# Designing a minibinder for a RusA family endodeoxyribonuclease

The target is a RusA family crossover junction endodeoxyribonuclease from Alphaproteobacteria.

Target sequence: MRKPDRYRFDDVRKPDFEFCVSGRPVSAQAKNRLALQSWKRQVGAAAIAAWPGGRDMLRSDLRLHVTHYAERRIADRDNLLKPIQDALQGIVYRDDGQIVDTACNWRNINGSFTVRHVFLSVAVSFSIGVEFLHVRVWTGTGEGDLG

Starting binder sequence: MEEIEEVEAELKLFLKEFFEEFKEEFKKNKKDVEASLEYIVSNGKGKYLVTFLMRKVENKPPELTFIRKKIDEK

All structures and binding effects described here are inferred by computation, and none has been measured.

## 1. What does K12R do in the binder's helix?

This variant is predicted to bind more tightly and becomes the parent sequence, on which further mutations are made. Like lysine, Arg12 lies against the target's Leu120 and Val124, while the binder's Arg68 gains a hydrogen bond to the backbone of target Ser127. Arginine keeps a long stem to cover nonpolar side chains and adds a broader polar tip, which may suit this spot.

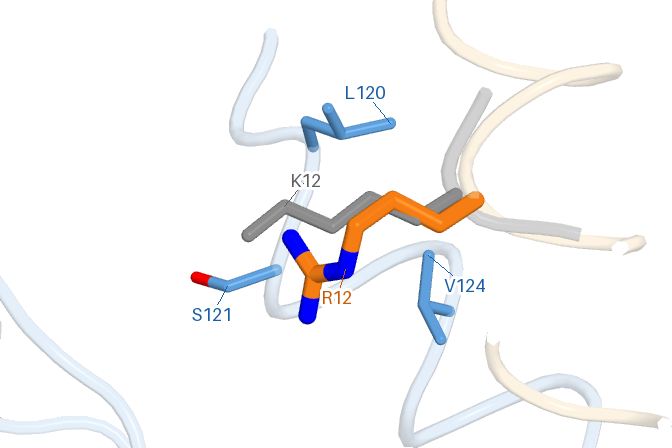
K12R beside target Leu120, Ser121 and Val124, with the old side chain gray, the new one orange and target residues blue. Dashes in these pictures mark polar contacts in a single prediction; only those that persist from model to model count as bonds in the text.

## 2. What happens with F19W, further along the helix?

Predicted binding is weaker, so Phe19 stays. The phenyl ring touches the target's Val118, Leu120 and Ala123, whereas tryptophan reaches only Val118, and the binder's Pro62 loses its own contact with that valine. The larger ring probably cannot settle into the same hydrophobic patch.

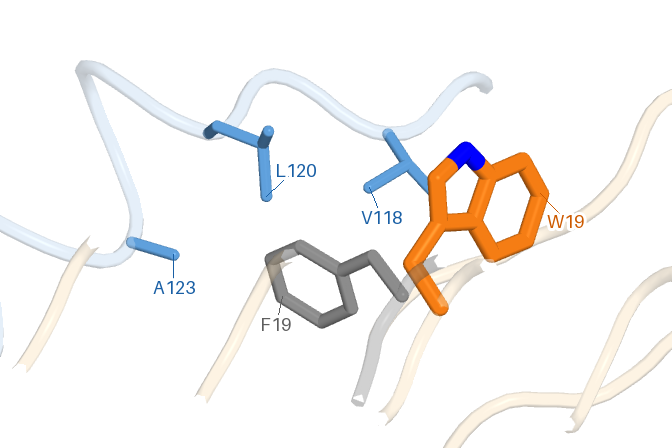
F19W with target Val118, Leu120 and Ala123.

## 3. How does the helix respond to I4A/L15R?

The variant is predicted to bind far more weakly and is dropped. No reliable bound structure emerges. In the parent, Ile4 has no consistent contact with the target, while Leu15 rests on target Ala123 and Val124. A charge on that nonpolar surface is the likelier problem, although the two mutations are not separated.

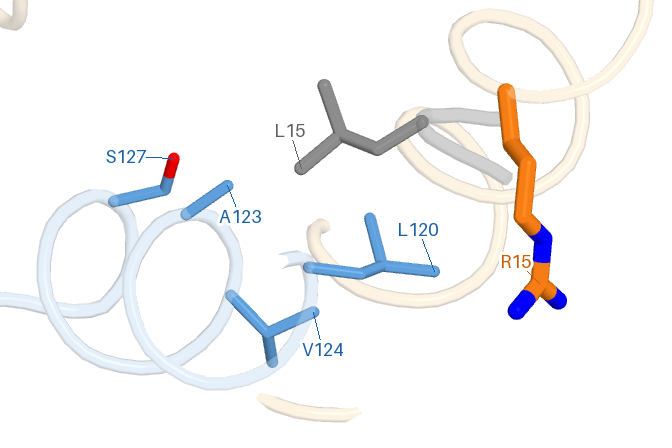
L15R with target Leu120, Ala123, Val124 and Ser127.

## 4. What is the effect of E8G/K16D in the same helix?

Predicted binding is essentially unchanged, and the parent sequence is retained. Glycine gives up the contacts of Glu8 with target Val124 and Ile128, but the binder's Val7 now touches target Ser127 and Ile128, perhaps compensating. Asp16 meets target Leu120 as lysine did, suggesting that this contact does not depend on a positive charge.

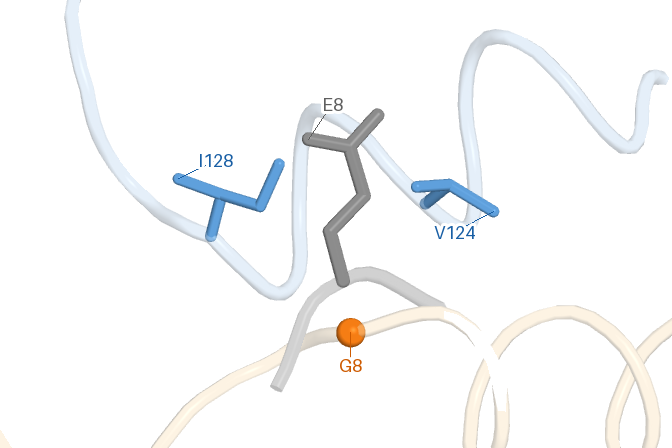
E8G with target Val124 and Ile128.

## 5. What does F66W do in the binder's third strand?

It is predicted to make binding much weaker and is not kept. Tryptophan preserves the backbone hydrogen bond to target Phe113 and still touches the target's Phe113, Val115, Val122, Ala123 and Phe126. The losses lie elsewhere: binder Tyr48, Phe52 and Pro61 part from target Asn110, Phe126 and Val12, respectively. An oversized ring in this pocket may push the surrounding interface out of place.

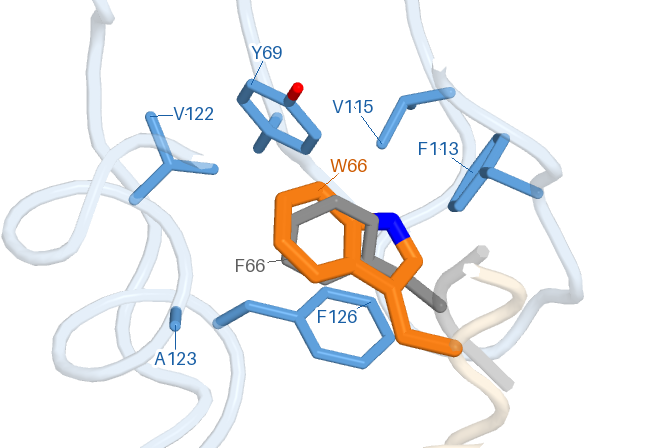
F66W among target Tyr69, Phe113, Val115, Val122, Ala123 and Phe126.

## 6. What follows from P61N, in the loop before that strand?

This variant is expected to bind more weakly, so proline remains. Pro61 lies against the target's Val12, Arg116 and His117. Asparagine keeps the His117 contact and hydrogen bonds to the Val12 backbone, but leaves Arg116, and binder Pro62 slips off target Val118. Proline's rigidity may be worth more here than an added hydrogen bond.

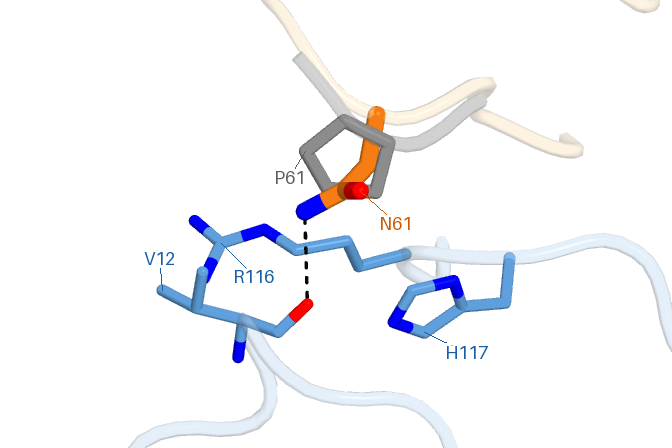
P61N with target Val12, Arg116 and His117.

## 7. How does F66I fare in the third strand?

The prediction is weaker binding, and Phe66 is retained. Isoleucine holds the backbone hydrogen bond but no longer reaches target Val115 or Val122, and binder Tyr39 loses its hydrogen bond to target Ser127. With isoleucine apparently too small and tryptophan too large, phenylalanine looks well matched to the pocket.

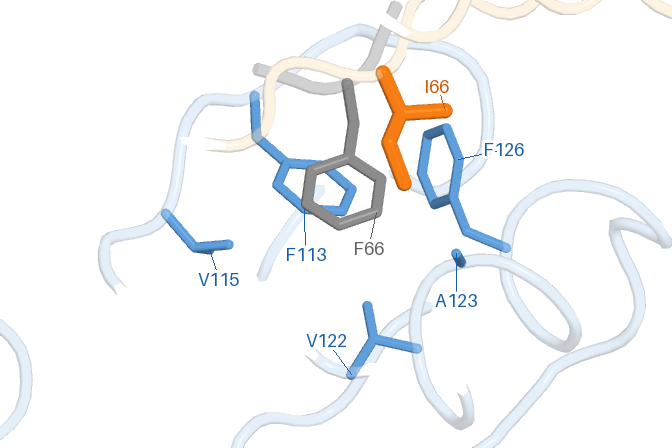
F66I with target Phe113, Val115, Val122, Ala123 and Phe126.

## 8. What happens when loop and strand change together in P61S/R68F?

Much weaker binding is predicted, and the pair is discarded. The variant has no dependable modelled placement, so only the parent's contacts offer clues. There, the binder's Arg68 hydrogen bonds to target Asn110 and to the backbone of Gly111, Phe126, Ser127 and Ile128. A phenyl ring cannot replace arginine's side-chain bonds, and serine removes the rigidity of Pro61. Either mutation could contribute.

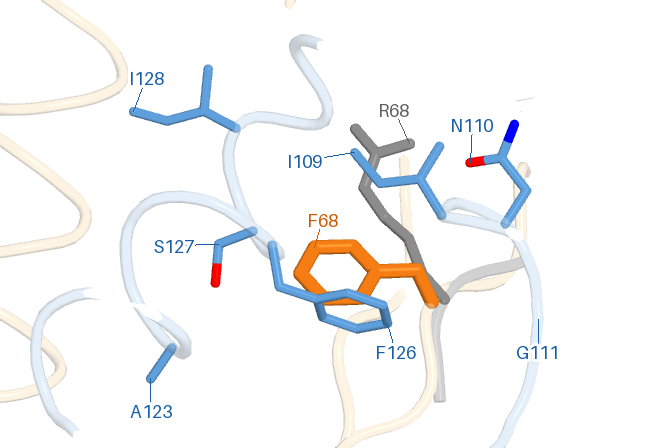
R68F, overlaid on the parent's pose, with target Ile109, Asn110, Gly111, Ala123, Phe126, Ser127 and Ile128.

## 9. What does L64I do in the third strand?

The variant is predicted to bind more tightly and takes over as the parent sequence. Both residues form a backbone hydrogen bond with target Val115 and touch Val118. Binder Glu63 gains a salt bridge to target Arg116, though some packing elsewhere is lost. Isoleucine branches close to the backbone and favors strand geometry, so it may steady the pairing with the target's strand.

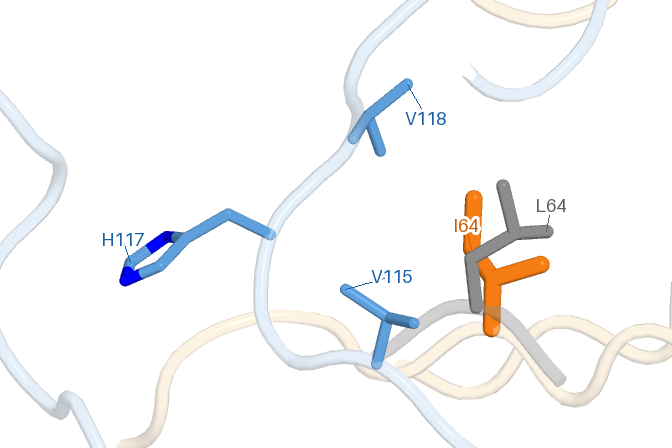
L64I with target Val115, His117 and Val118.

## 10. What is the result of I67S, further along this strand?

Predicted binding becomes far weaker, so Ile67 stays. It only grazes the target's Gly111, Ser112 and Phe126, and serine actually sits against Ser112. However, binder Pro62 loses its backbone hydrogen bond to target His117 and its contact with Val118. Isoleucine may support the strand's shape or the binder's fold, a role its few direct contacts would not reveal.

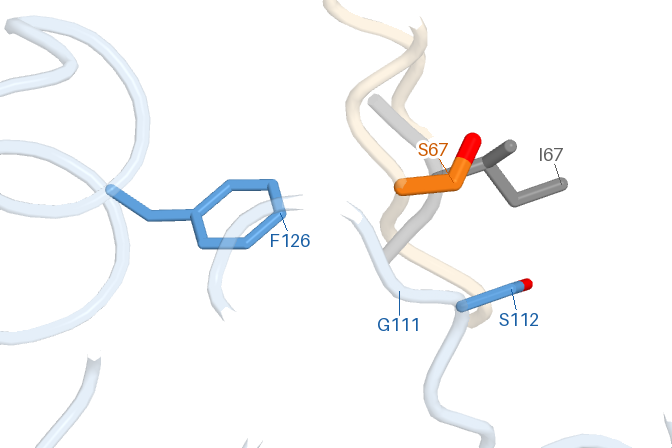
I67S with target Gly111, Ser112 and Phe126.

## 11. What does E20D/Y48H do in the helix and second strand?

Tighter binding is predicted, and both mutations enter the parent sequence. Position 20 has no lasting target contact in either form, and His48, like tyrosine, only brushes target Asn110. Elsewhere, binder Arg12 gains a hydrogen bond to target Ser121, binder Asn43 gains one to the backbone of target Ile128, and binder Val41 meets target Ser127. The effect seems indirect and cannot be assigned to either mutation.

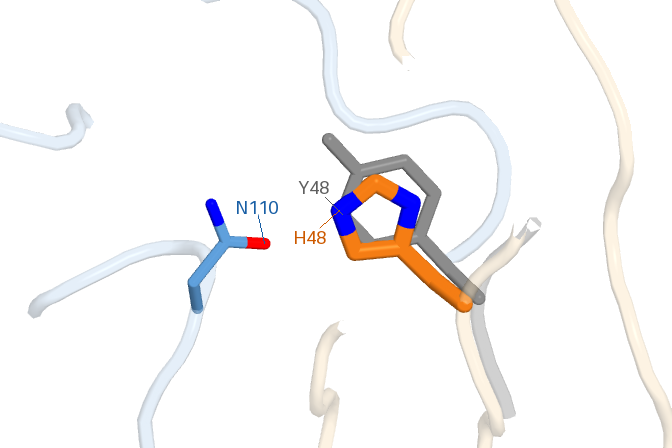
Y48H beside target Asn110.

## 12. How does L15I/I64L affect the helix and third strand?

This pair is predicted to bind more weakly and is not adopted. Ile15 keeps leucine's contacts with target Ala123 and Val124 and adds Leu120, while Leu64 makes the same contacts as isoleucine. Binder Arg12 loses its hydrogen bond to target Ser121. Side-chain branching may matter at either site, but this variant cannot show which.

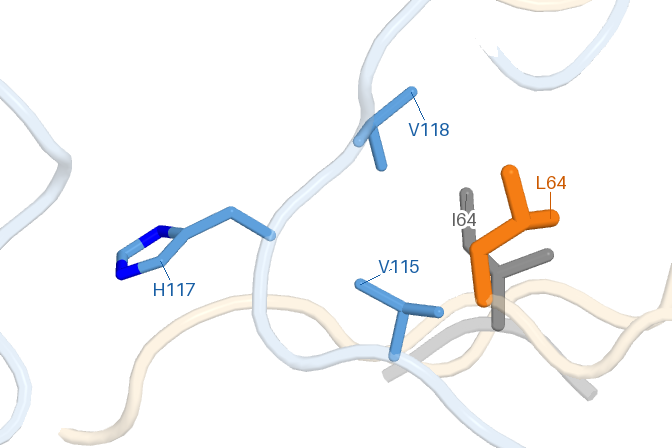
I64L with target Val115, His117 and Val118.

## 13. What about L15Y/I64N at the same positions?

The variant is expected to bind far more weakly, and the parent sequence stands. Its position on the target is too uncertain to read contacts from. Tyrosine may crowd target Ala123 and Val124, while asparagine puts a polar group with little preference for strands beside target Val118. Their separate effects are unknown.

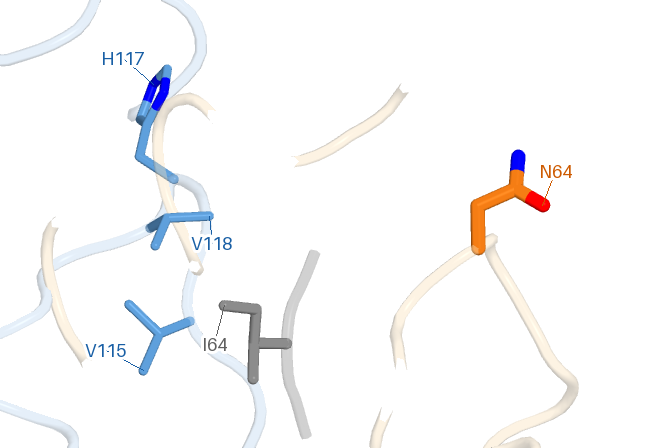
I64N, overlaid on the parent's pose, with target Val115, His117 and Val118.

## 14. What does L15V/Y39T do in the helix and first strand?

Binding is predicted to be much weaker, and neither mutation is kept. Val15 touches target Leu120 in place of Ala123 and Val124. Thr39 loses both the hydrogen bond and the packing that tyrosine makes with target Ser127. Both shorter side chains seem to fall short of the original partners, though their shares of the loss are unresolved.

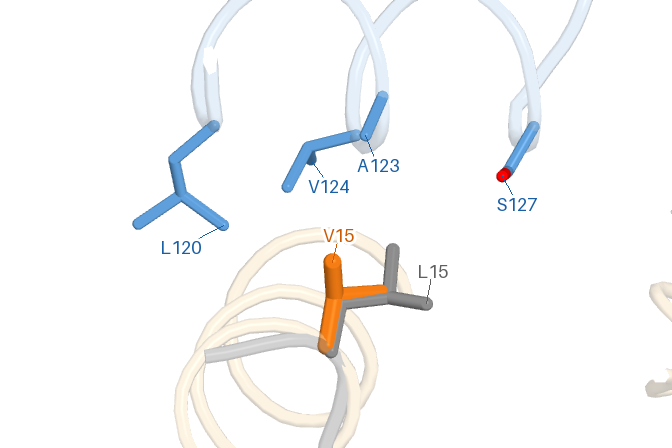
L15V with target Leu120, Ala123, Val124 and Ser127.

## 15. What does I64L do on its own?

It is predicted to bind more weakly, so Ile64 remains. The contacts with target Val115 and Val118 persist, but binder Arg12 again loses its hydrogen bond to target Ser121. This agrees with variant 9 and supports a preference for isoleucine's shape. It also means that variant 12 need not reflect any harm from L15I.

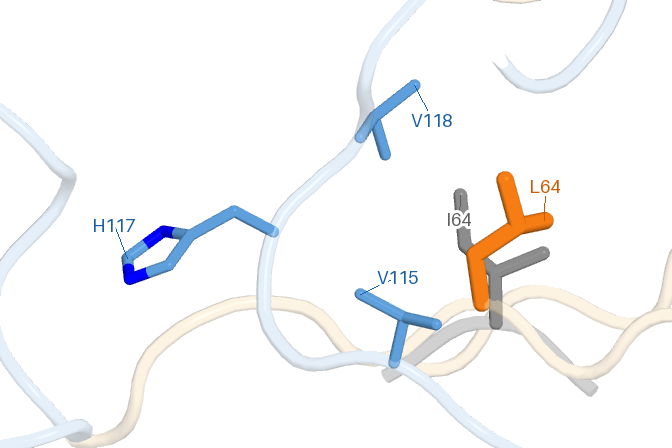
I64L with target Val115, His117 and Val118.

## 16. What is the effect of I4E, near the start of the helix?

Predicted binding is about the same, and the parent sequence is kept. Neither side chain contacts the target consistently. This tolerance points further toward L15R as the problem in variant 3, although I4A is never tested alone.

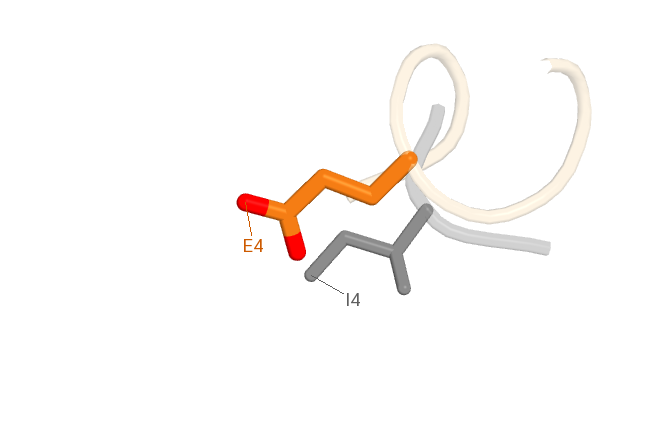
I4E, with no target residue near enough to be drawn.

## The overall best design and what this target favors

The best design is variant 11, carrying K12R/E20D/Y48H/L64I. It is predicted to bind far more tightly than the starting binder, with a confidently modelled interface.

Final binder sequence: MEEIEEVEAELRLFLKEFFDEFKEEFKKNKKDVEASLEYIVSNGKGKHLVTFLMRKVENKPPEITFIRKKIDEK

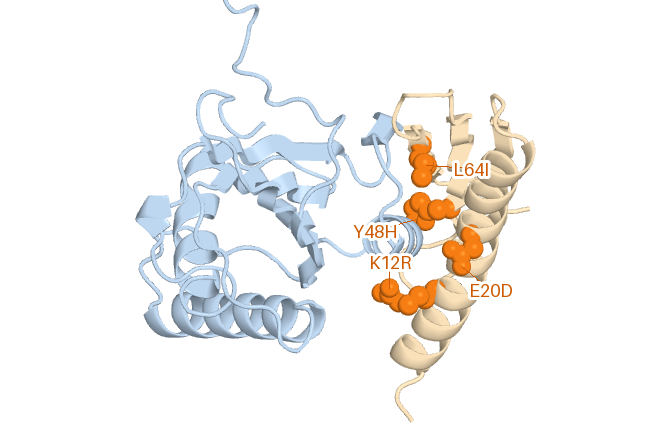
The final complex, with the target pale blue, the binder pale orange and side chains that differ from the start as orange spheres.

The predictions favor a binder strand that pairs with the target's backbone at Gly111, Phe113, Val115 and His117. On the binder, they favor phenylalanine at 66 to fill the hydrophobic pocket, branched isoleucines at 64 and 67, and proline at 61. Arg68 supplies a hydrogen-bond network at the end of the target's helix, although it is never changed alone.

Against the target's nonpolar Val118, Leu120, Ala123 and Val124, the modelled interface favors binder Phe19 and Arg12. Leu15 and Tyr39 also look worth keeping, on the evidence of paired mutations only. Binder positions 4, 8 and 16 appear more forgiving.

The predictions argue against tryptophan at binder positions 19 and 66, a smaller side chain at 66, leucine at 64, asparagine at 61 and serine at 67. Charge or extra bulk at 15 is also suspect. Overall, they favor side chains that match the available space and preserve the pairing strand.